Biochemist: The residue that catches my eye is a phenylalanine on one of the target's strands, in a site rich in aliphatic side chains and methionines. The target is the nascent polypeptide-associated complex protein from a Candidatus Bathyarchaeota archaeon, and the design is a 66-residue minibinder.

Target sequence: MRRMSPRQARRMLQQMGMKMEELEGILEVVLRTAEKEIVVEAPSVAVVEMQGTKIFQVAGGRIIERPASTAPEAVKERVSEADVQLLVLQLGVSAEEARRALEEAKGSLAEAILKLQAMKRS

Starting binder: RIIAELDGEPVPVELVYESGLGGEHLRARVVPLELNGRIIFLIFPDASAERAREIARRYREIREAL

Predicted structure:
């Protein structure tokens, strides 16, 4: 079939109900399962909305698979100021809105992003 | 390639996200997809396994049509 330019592909995706917004500043993504750990270094991360559900797309980068490490160090359930600043810069929300979303998400950046994007839509 | 064996299956995972400013841990579901010889991970922080499978299937269909 025909090749599409990046601009044409983006337009097609939006017509099919897929919205995509890239996140900057992600150094790595680690996926820990019960049996293994998958690390993506220097990934391209985007927030994708499909069918009313927001997800993260992780693509590109270097994929490394290794045995599951010990229990993840509890980064914390508390809000990180770094994550607050990231949300402010990426989503254009106030620091108070970002902090509140992170608190509701128990310190989870991914959940906070989804909550904030849903609020902006409404 | 272990990722190919997980293709299309939502796997409950603990997502560890590292940024230049810090990191976090998140419980989510991940569906790895192989598209054009490349691997893509779809991470579902707030979806059931069935929801994740349906959306991942649709995502693959859209990407392969392009």

Structural biologist: That is the target's Phe56. The binder's first and third strands pair with target strands, and its second helix lies against the methionines. Every structure and binding verdict here comes from computation rather than experiment.

Biochemist: After swapping isoleucine 43 to lysine, does the binder bind more or less avidly?

Structural biologist: Far less avidly, the prediction says. Binder Ile43, on the third strand, rests against the target's Leu31 and Phe56 and bonds to the Phe56 backbone. With lysine, no reliable pose emerges, probably because a charge is costly to bury there.

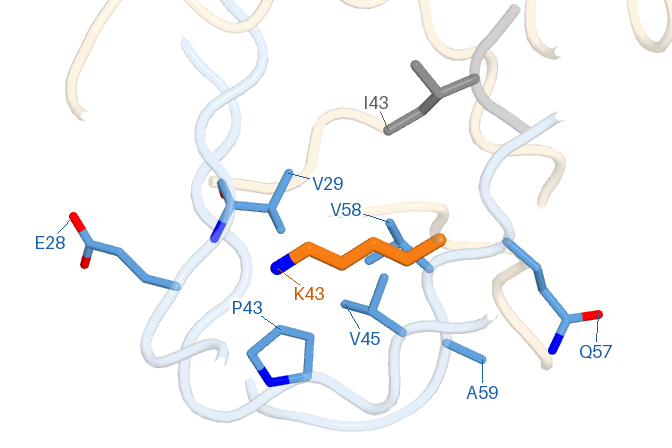
Isoleucine 43 to lysine, laid onto the earlier pose near target Val29, Gln57 and Val58, with the old side chain gray, the new orange and target residues blue. Dashes in these pictures mark polar contacts in a single prediction; the text counts only contacts that most of the models share.

Biochemist: Does the leucine 15 to glutamate variant lose affinity?

Structural biologist: No, predicted affinity is preserved, though the pose shifts. On the binder's first strand, either side chain only grazes the target around Val30 and Leu31, so there seems little to lose.

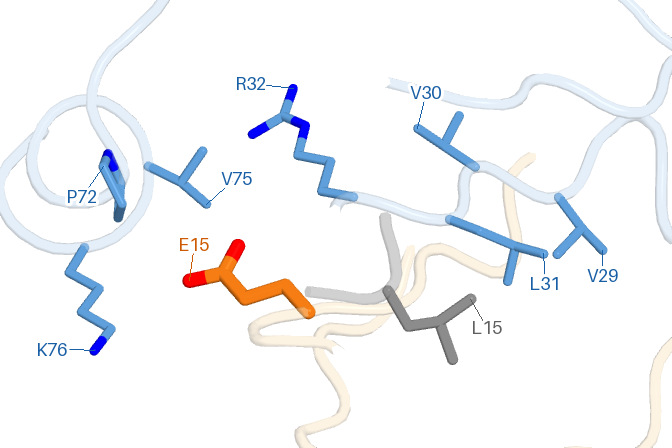
Leucine 15 to glutamate beside target Val30, Leu31 and Arg32.

Biochemist: Are glutamate 14 to lysine and phenylalanine 41 to glutamate tolerated together?

Structural biologist: No, predicted affinity collapses, and no dependable pose remains. Binder Glu14 makes a backbone bond to target Arg32, while binder Phe41 nestles among the target's Leu31, Ile38, Val40 and Ile63. A carboxylate in that greasy patch is the likelier culprit, but the swaps aren't separated.

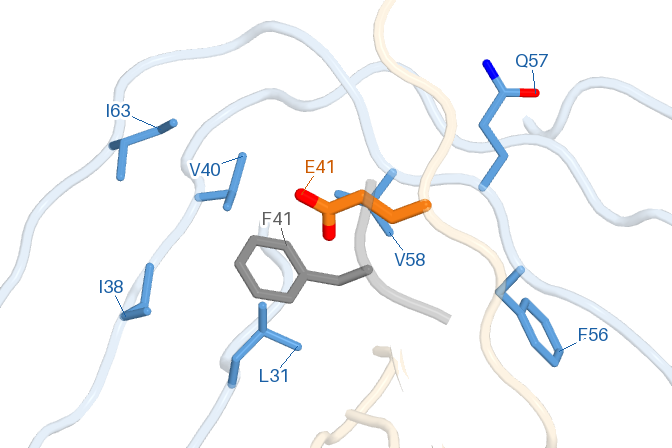
Phenylalanine 41 to glutamate among target Leu31, Ile38, Val40 and Ile63.

Biochemist: How do isoleucine 2 to alanine and phenylalanine 44 to histidine affect the bound state?

Structural biologist: It is essentially unaltered in the model. On the binder's first helix, alanine gives up the target's Lys36 and only brushes Glu65. Histidine keeps the phenylalanine's contact with target Ile55, plausibly because it is also a flat ring.

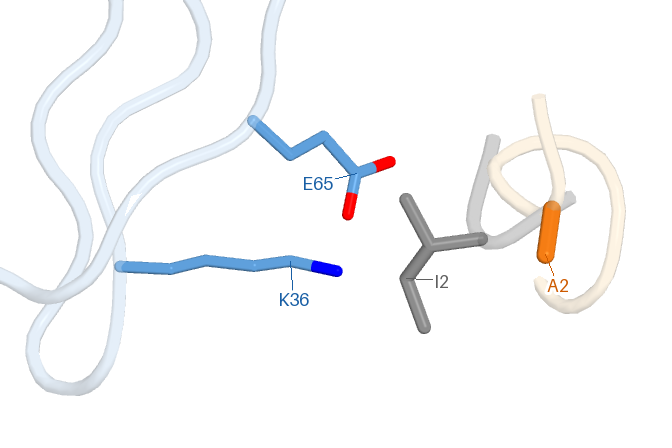
Isoleucine 2 to alanine near target Lys36 and Glu65.

Biochemist: With isoleucine 2 to valine and valine 13 to glutamine, is binding worse than the incumbent's?

Structural biologist: No, they're predicted to be comparable. Binder Val2 has no lasting hold on the target, and binder Gln13 keeps the target's Thr33 but lets go of Arg32. The lost contacts appear peripheral.

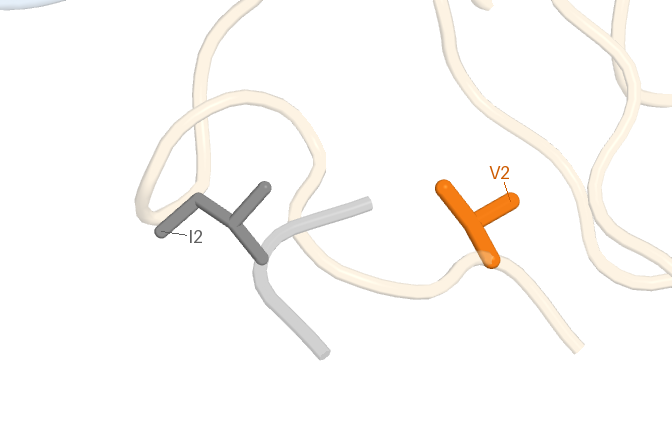
Isoleucine 2 to valine, with the old binder laid onto the new pose and no target residue close enough to draw.

Biochemist: And valine 13 to glutamine alone: more avid or less?

Structural biologist: Apparently neither; computed binding looks unchanged. Glutamine loses the target's Arg32 and Thr33, but the pose shifts and binder Ile2 and Ala4 form backbone bonds to target Val30 and Arg32, perhaps compensating.

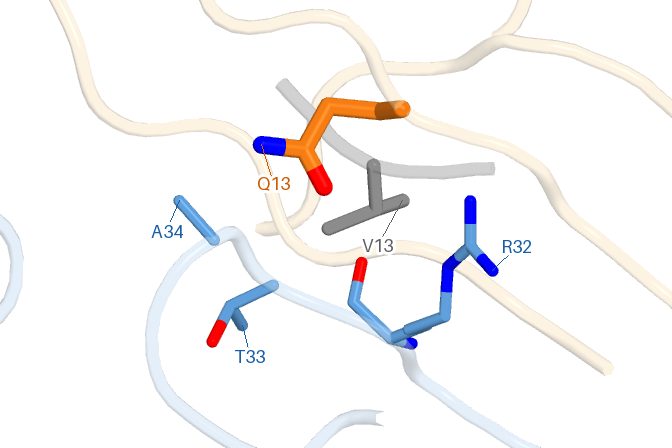
Valine 13 to glutamine near target Arg32 and Thr33, with the old binder laid onto the new pose.

Biochemist: Does leucine 26 to isoleucine cost affinity?

Structural biologist: No, modelled affinity holds. The pose moves, but neither side chain on the binder's second strand engages the target consistently.

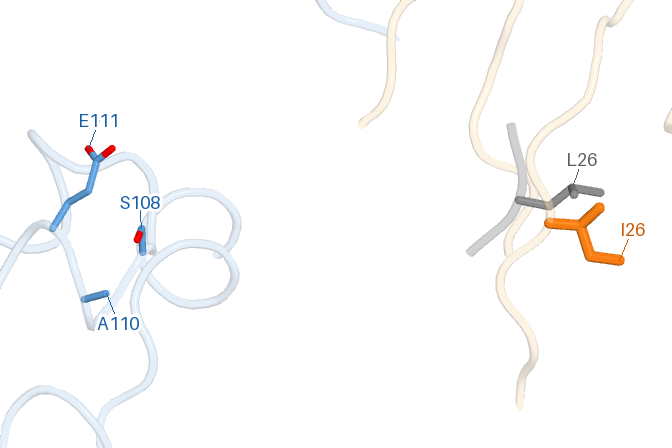
Leucine 26 to isoleucine with target Ser108, Ala110 and Glu111.

Biochemist: Are valine 11 to glutamine and arginine 58 to methionine tolerated?

Structural biologist: Yes, with predicted affinity unchanged. Binder position 11 loses a faint touch on target Thr33. On the second helix, Met58 exchanges the target's Met50 for Met16 and Gln51. The pose shifts, and gains such as a salt bridge from binder Glu14 to target Arg32 may offset binder Leu66 leaving target Met12 and Leu13.

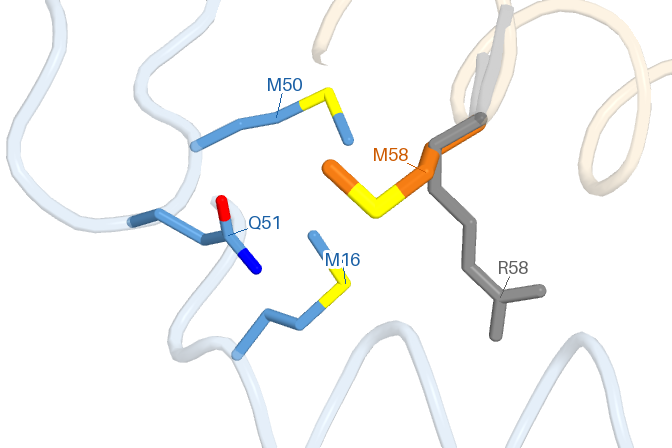
Arginine 58 to methionine near target Met16, Met50 and Gln51, with the old binder laid onto the new pose.

Biochemist: What is the impact of arginine 58 to alanine with leucine 66 to isoleucine?

Structural biologist: The modelled bound state is about as stable. Alanine scarcely reaches the target's Met50, so the long arginine seems dispensable. At the binder's tail, isoleucine drops the target's Met4 but keeps hydrophobic contact with Met12 and Leu13.

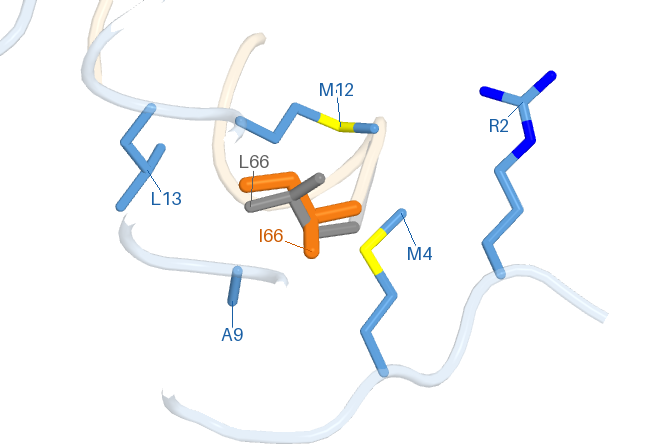
Leucine 66 to isoleucine beside target Met4, Met12 and Leu13.

Biochemist: Is the isoleucine 2 to leucine variant a worse binder than the incumbent?

Structural biologist: No, they're comparable by prediction. Leucine keeps the target's Lys36 and loses Glu65. This position seems indifferent among the aliphatic residues tried, so the starting design remains the incumbent.

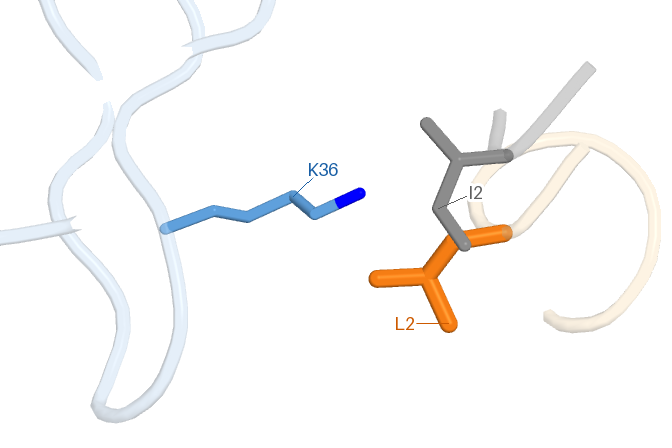
Isoleucine 2 to leucine beside target Lys36, with the old binder laid onto the new pose.

Biochemist: After glutamate 14 to alanine, is binding more or less avid?

Structural biologist: More avid, the model suggests, and this becomes the incumbent. Binder position 14 moves its backbone bond from the target's Arg32 to Val30, and binder Pro12 takes over Arg32, so the strand pairing slides by two residues. Binder Glu5 also gains a hydrogen bond to target Thr33. The benefit may come from this new register, since backbone bonds need no particular side chain.

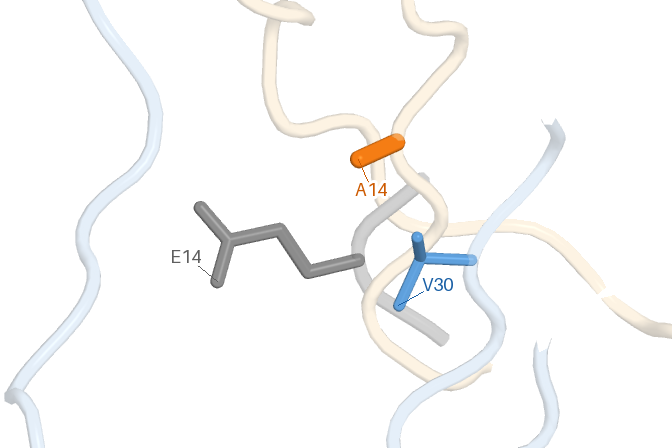
Glutamate 14 to alanine beside target Val30, with the old binder laid onto the new pose.

Biochemist: Does the tyrosine 59 to asparagine variant lose affinity?

Structural biologist: Yes, predicted affinity falls. From the binder's second helix, Tyr59 lies against the target's Met18, Met50 and Gln57 and hydrogen-bonds to Gln57. Asparagine, presumably too short and polar, keeps none of that. The pose shifts, and binder Arg51 loses its bonds to target Gln51 and Thr53.

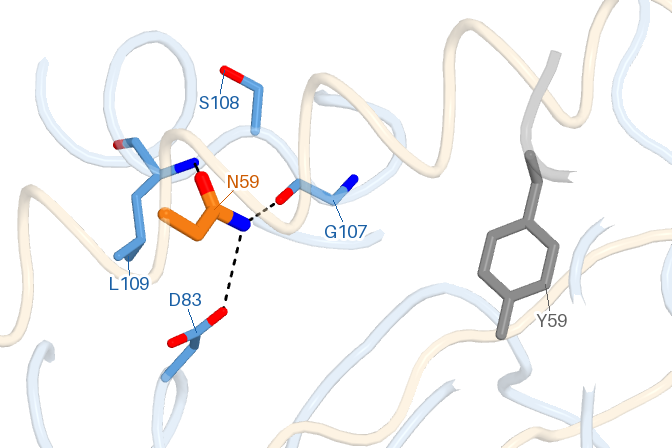
Tyrosine 59 to asparagine with target Asp83, Gly107 and Leu109, the old binder laid onto the new pose.

Biochemist: Is glutamate 24 to arginine tolerated?

Structural biologist: Yes, and predicted affinity even improves, so it is carried forward with Ala14. On the binder's second strand, Glu24 touches the target's Leu109 but sits near Asp83, a like charge. Arginine turns that likely repulsion into a salt bridge and hydrogen-bonds to the backbone of target Gly107. Binder Tyr17 also gains contact with target Ala82 and a hydrogen bond to Asp83.

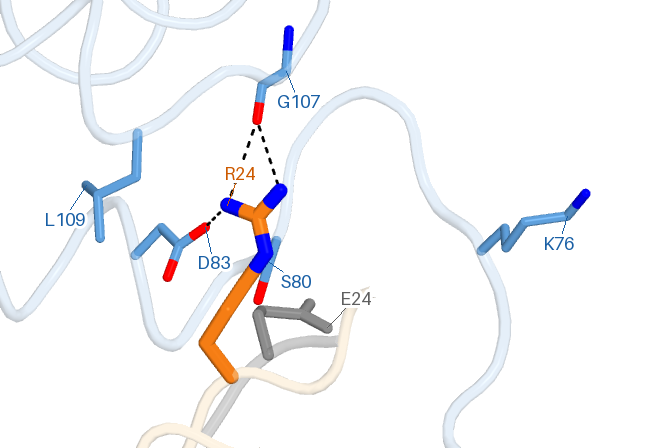
Glutamate 24 to arginine near target Asp83, Gly107 and Leu109.

Biochemist: What does tyrosine 17 to isoleucine do to the bound state?

Structural biologist: It is strongly destabilised in the model. Binder Tyr17 spans the target's Ile26, Ala82 and Leu86 and bonds to Asp83. Isoleucine touches Ile26 and Phe56 instead, lacking both the reach and the hydroxyl. The first strand slips back to its starting register, suggesting that tyrosine helps anchor the newer one.

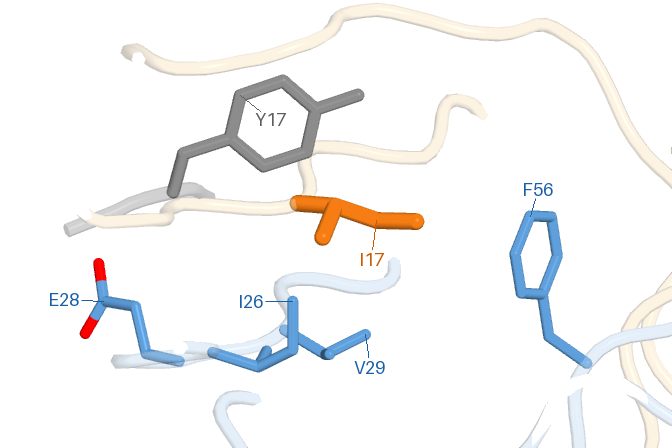
Tyrosine 17 to isoleucine near target Ile26, Val29 and Phe56, with the old binder laid onto the new pose.

Biochemist: On this incumbent, does valine 13 to glutamine make binding worse?

Structural biologist: Yes, far worse by prediction, although it is neutral in the starting design. Binder Val13 now rests on the target's Leu31. Glutamine loses that contact, the pose shifts, and the backbone bonds of binder Pro12 and Ala14 disappear. The new register has apparently given this position a hydrophobic job.

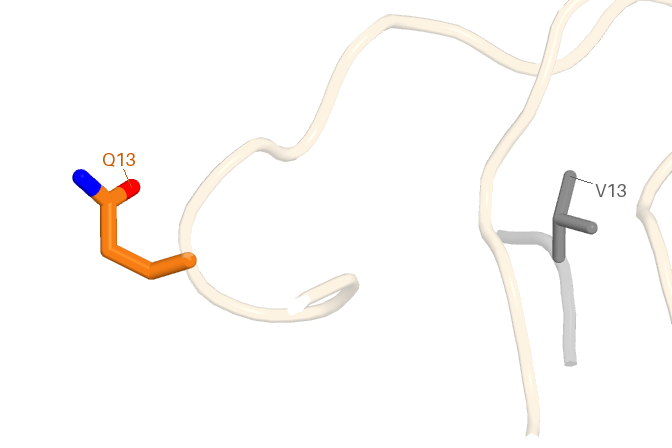
Valine 13 to glutamine, with the old binder laid onto the new pose and no target residue near enough to show.

Biochemist: With tyrosine 17 to isoleucine plus leucine 26 to methionine, is binding more or less avid?

Structural biologist: Less avid than the incumbent's, by prediction. Binder Ile17 again forfeits the target's Ala82, Asp83 and Leu86, and the register reverts. The drop is smaller than with isoleucine alone, but the contacts don't show why: binder Met26, like the leucine, merely skims target Phe56.

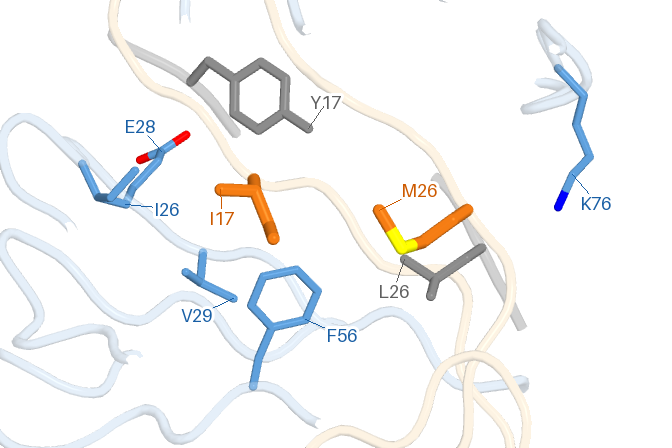
Tyrosine 17 to isoleucine and leucine 26 to methionine near target Ile26 and Phe56, with the old binder laid onto the new pose.

Biochemist: Does arginine 38 to glutamine with phenylalanine 41 to tryptophan lose affinity?

Structural biologist: No, expected affinity is preserved. Binder position 38 stays out of steady contact. Tryptophan keeps the target's Leu31, Val40 and Ile63 and the backbone bond to Val58, and adds contact with Ile38 and Val58. The patch seems to accept a larger ring without rewarding it.

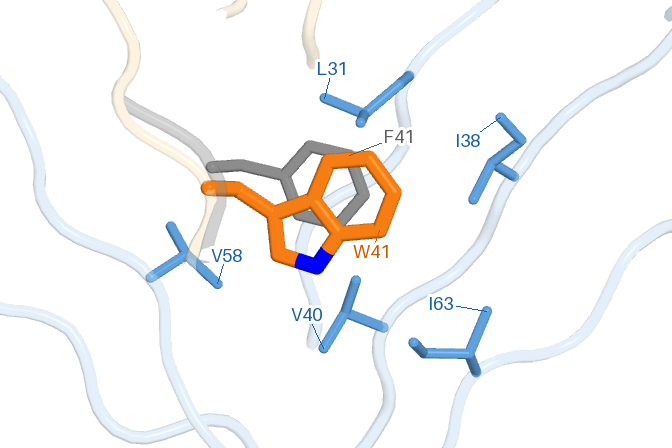
Phenylalanine 41 to tryptophan among target Leu31, Ile38, Val40, Val58 and Ile63.

Biochemist: Is phenylalanine 44 to lysine tolerated?

Structural biologist: No, computed affinity drops. Lysine still touches the target's Ile55 and adds a hydrogen bond to Thr53, but binder Ile43 loses target Val58 and binder His25 loses target Ala74. Given the neutral variant containing histidine here, a ring may suit this spot better than a flexible, charged chain.

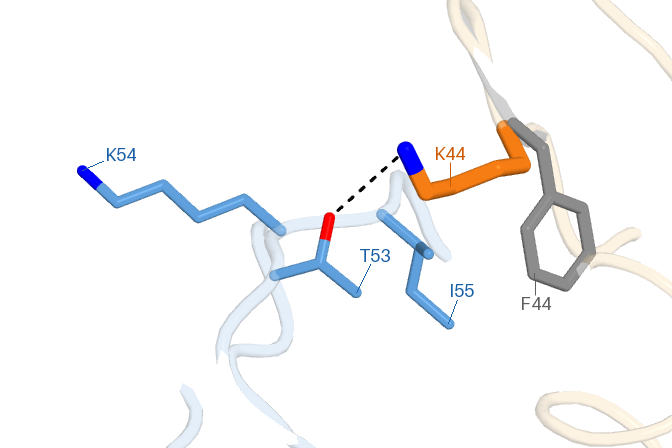
Phenylalanine 44 to lysine near target Thr53, Lys54 and Ile55, with the old binder laid onto the new pose.

Biochemist: How would you characterise arginine 1 to serine with isoleucine 39 to proline?

Structural biologist: The modelled bound state is stabilised, and both swaps are kept. Neither residue at binder position 1 holds the target, and proline, on the third strand, touches target Ile63 just as isoleucine does. Proline might stiffen the backbone, but the contacts don't explain the gain, and neither swap can be credited alone.

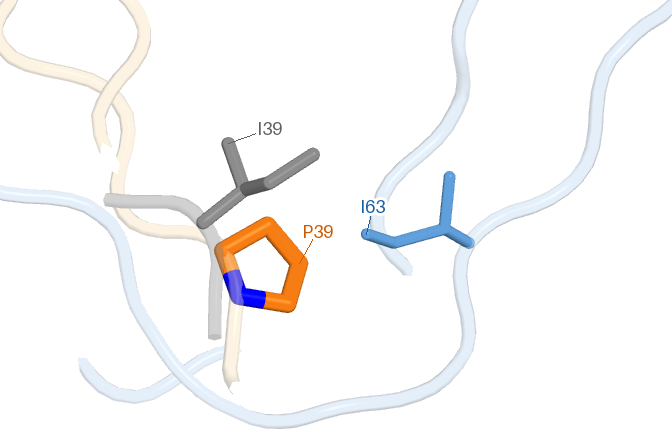
Isoleucine 39 to proline beside target Ile63.

Biochemist: Which design is best overall?

Structural biologist: That last variant, carrying Ser1, Ala14, Arg24 and Pro39. It is predicted to bind far better than the start, with a confidently modelled interface.

Final binder: SIIAELDGEPVPVALVYESGLGGRHLRARVVPLELNGRPIFLIFPDASAERAREIARRYREIREAL

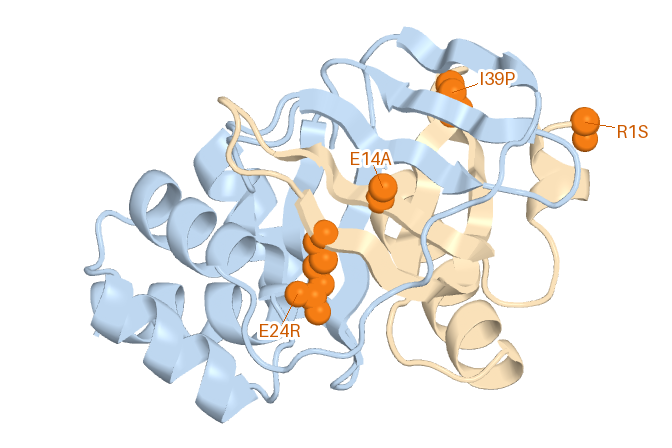
The final complex, with the target pale blue, the binder pale orange and side chains that differ from the start as orange spheres.

Biochemist: So what does this target want from a binder?

Structural biologist: The predictions favor backbone pairing with target strands on both sides of a hydrophobic core. That core suits an aromatic ring at binder position 41 and a nonpolar side chain at 43, against the target's Leu31, Val40, Phe56 and Ile63, with a ring at 44 over target Ile55. On the binder's first strand, they favor alanine at 14 and, in the resulting register, a hydrophobic residue at 13.

Around the core, they favor binder Tyr17 and Arg24 meeting the target's Asp83, and binder Tyr59 against the target's Met18, Met50 and Gln57. Binder positions 2 and 58 look forgiving. The predictions argue against putting charges in the core, leaving an acid beside target Asp83, shrinking either tyrosine, or assuming that a neutral swap stays neutral once the strand pairing moves.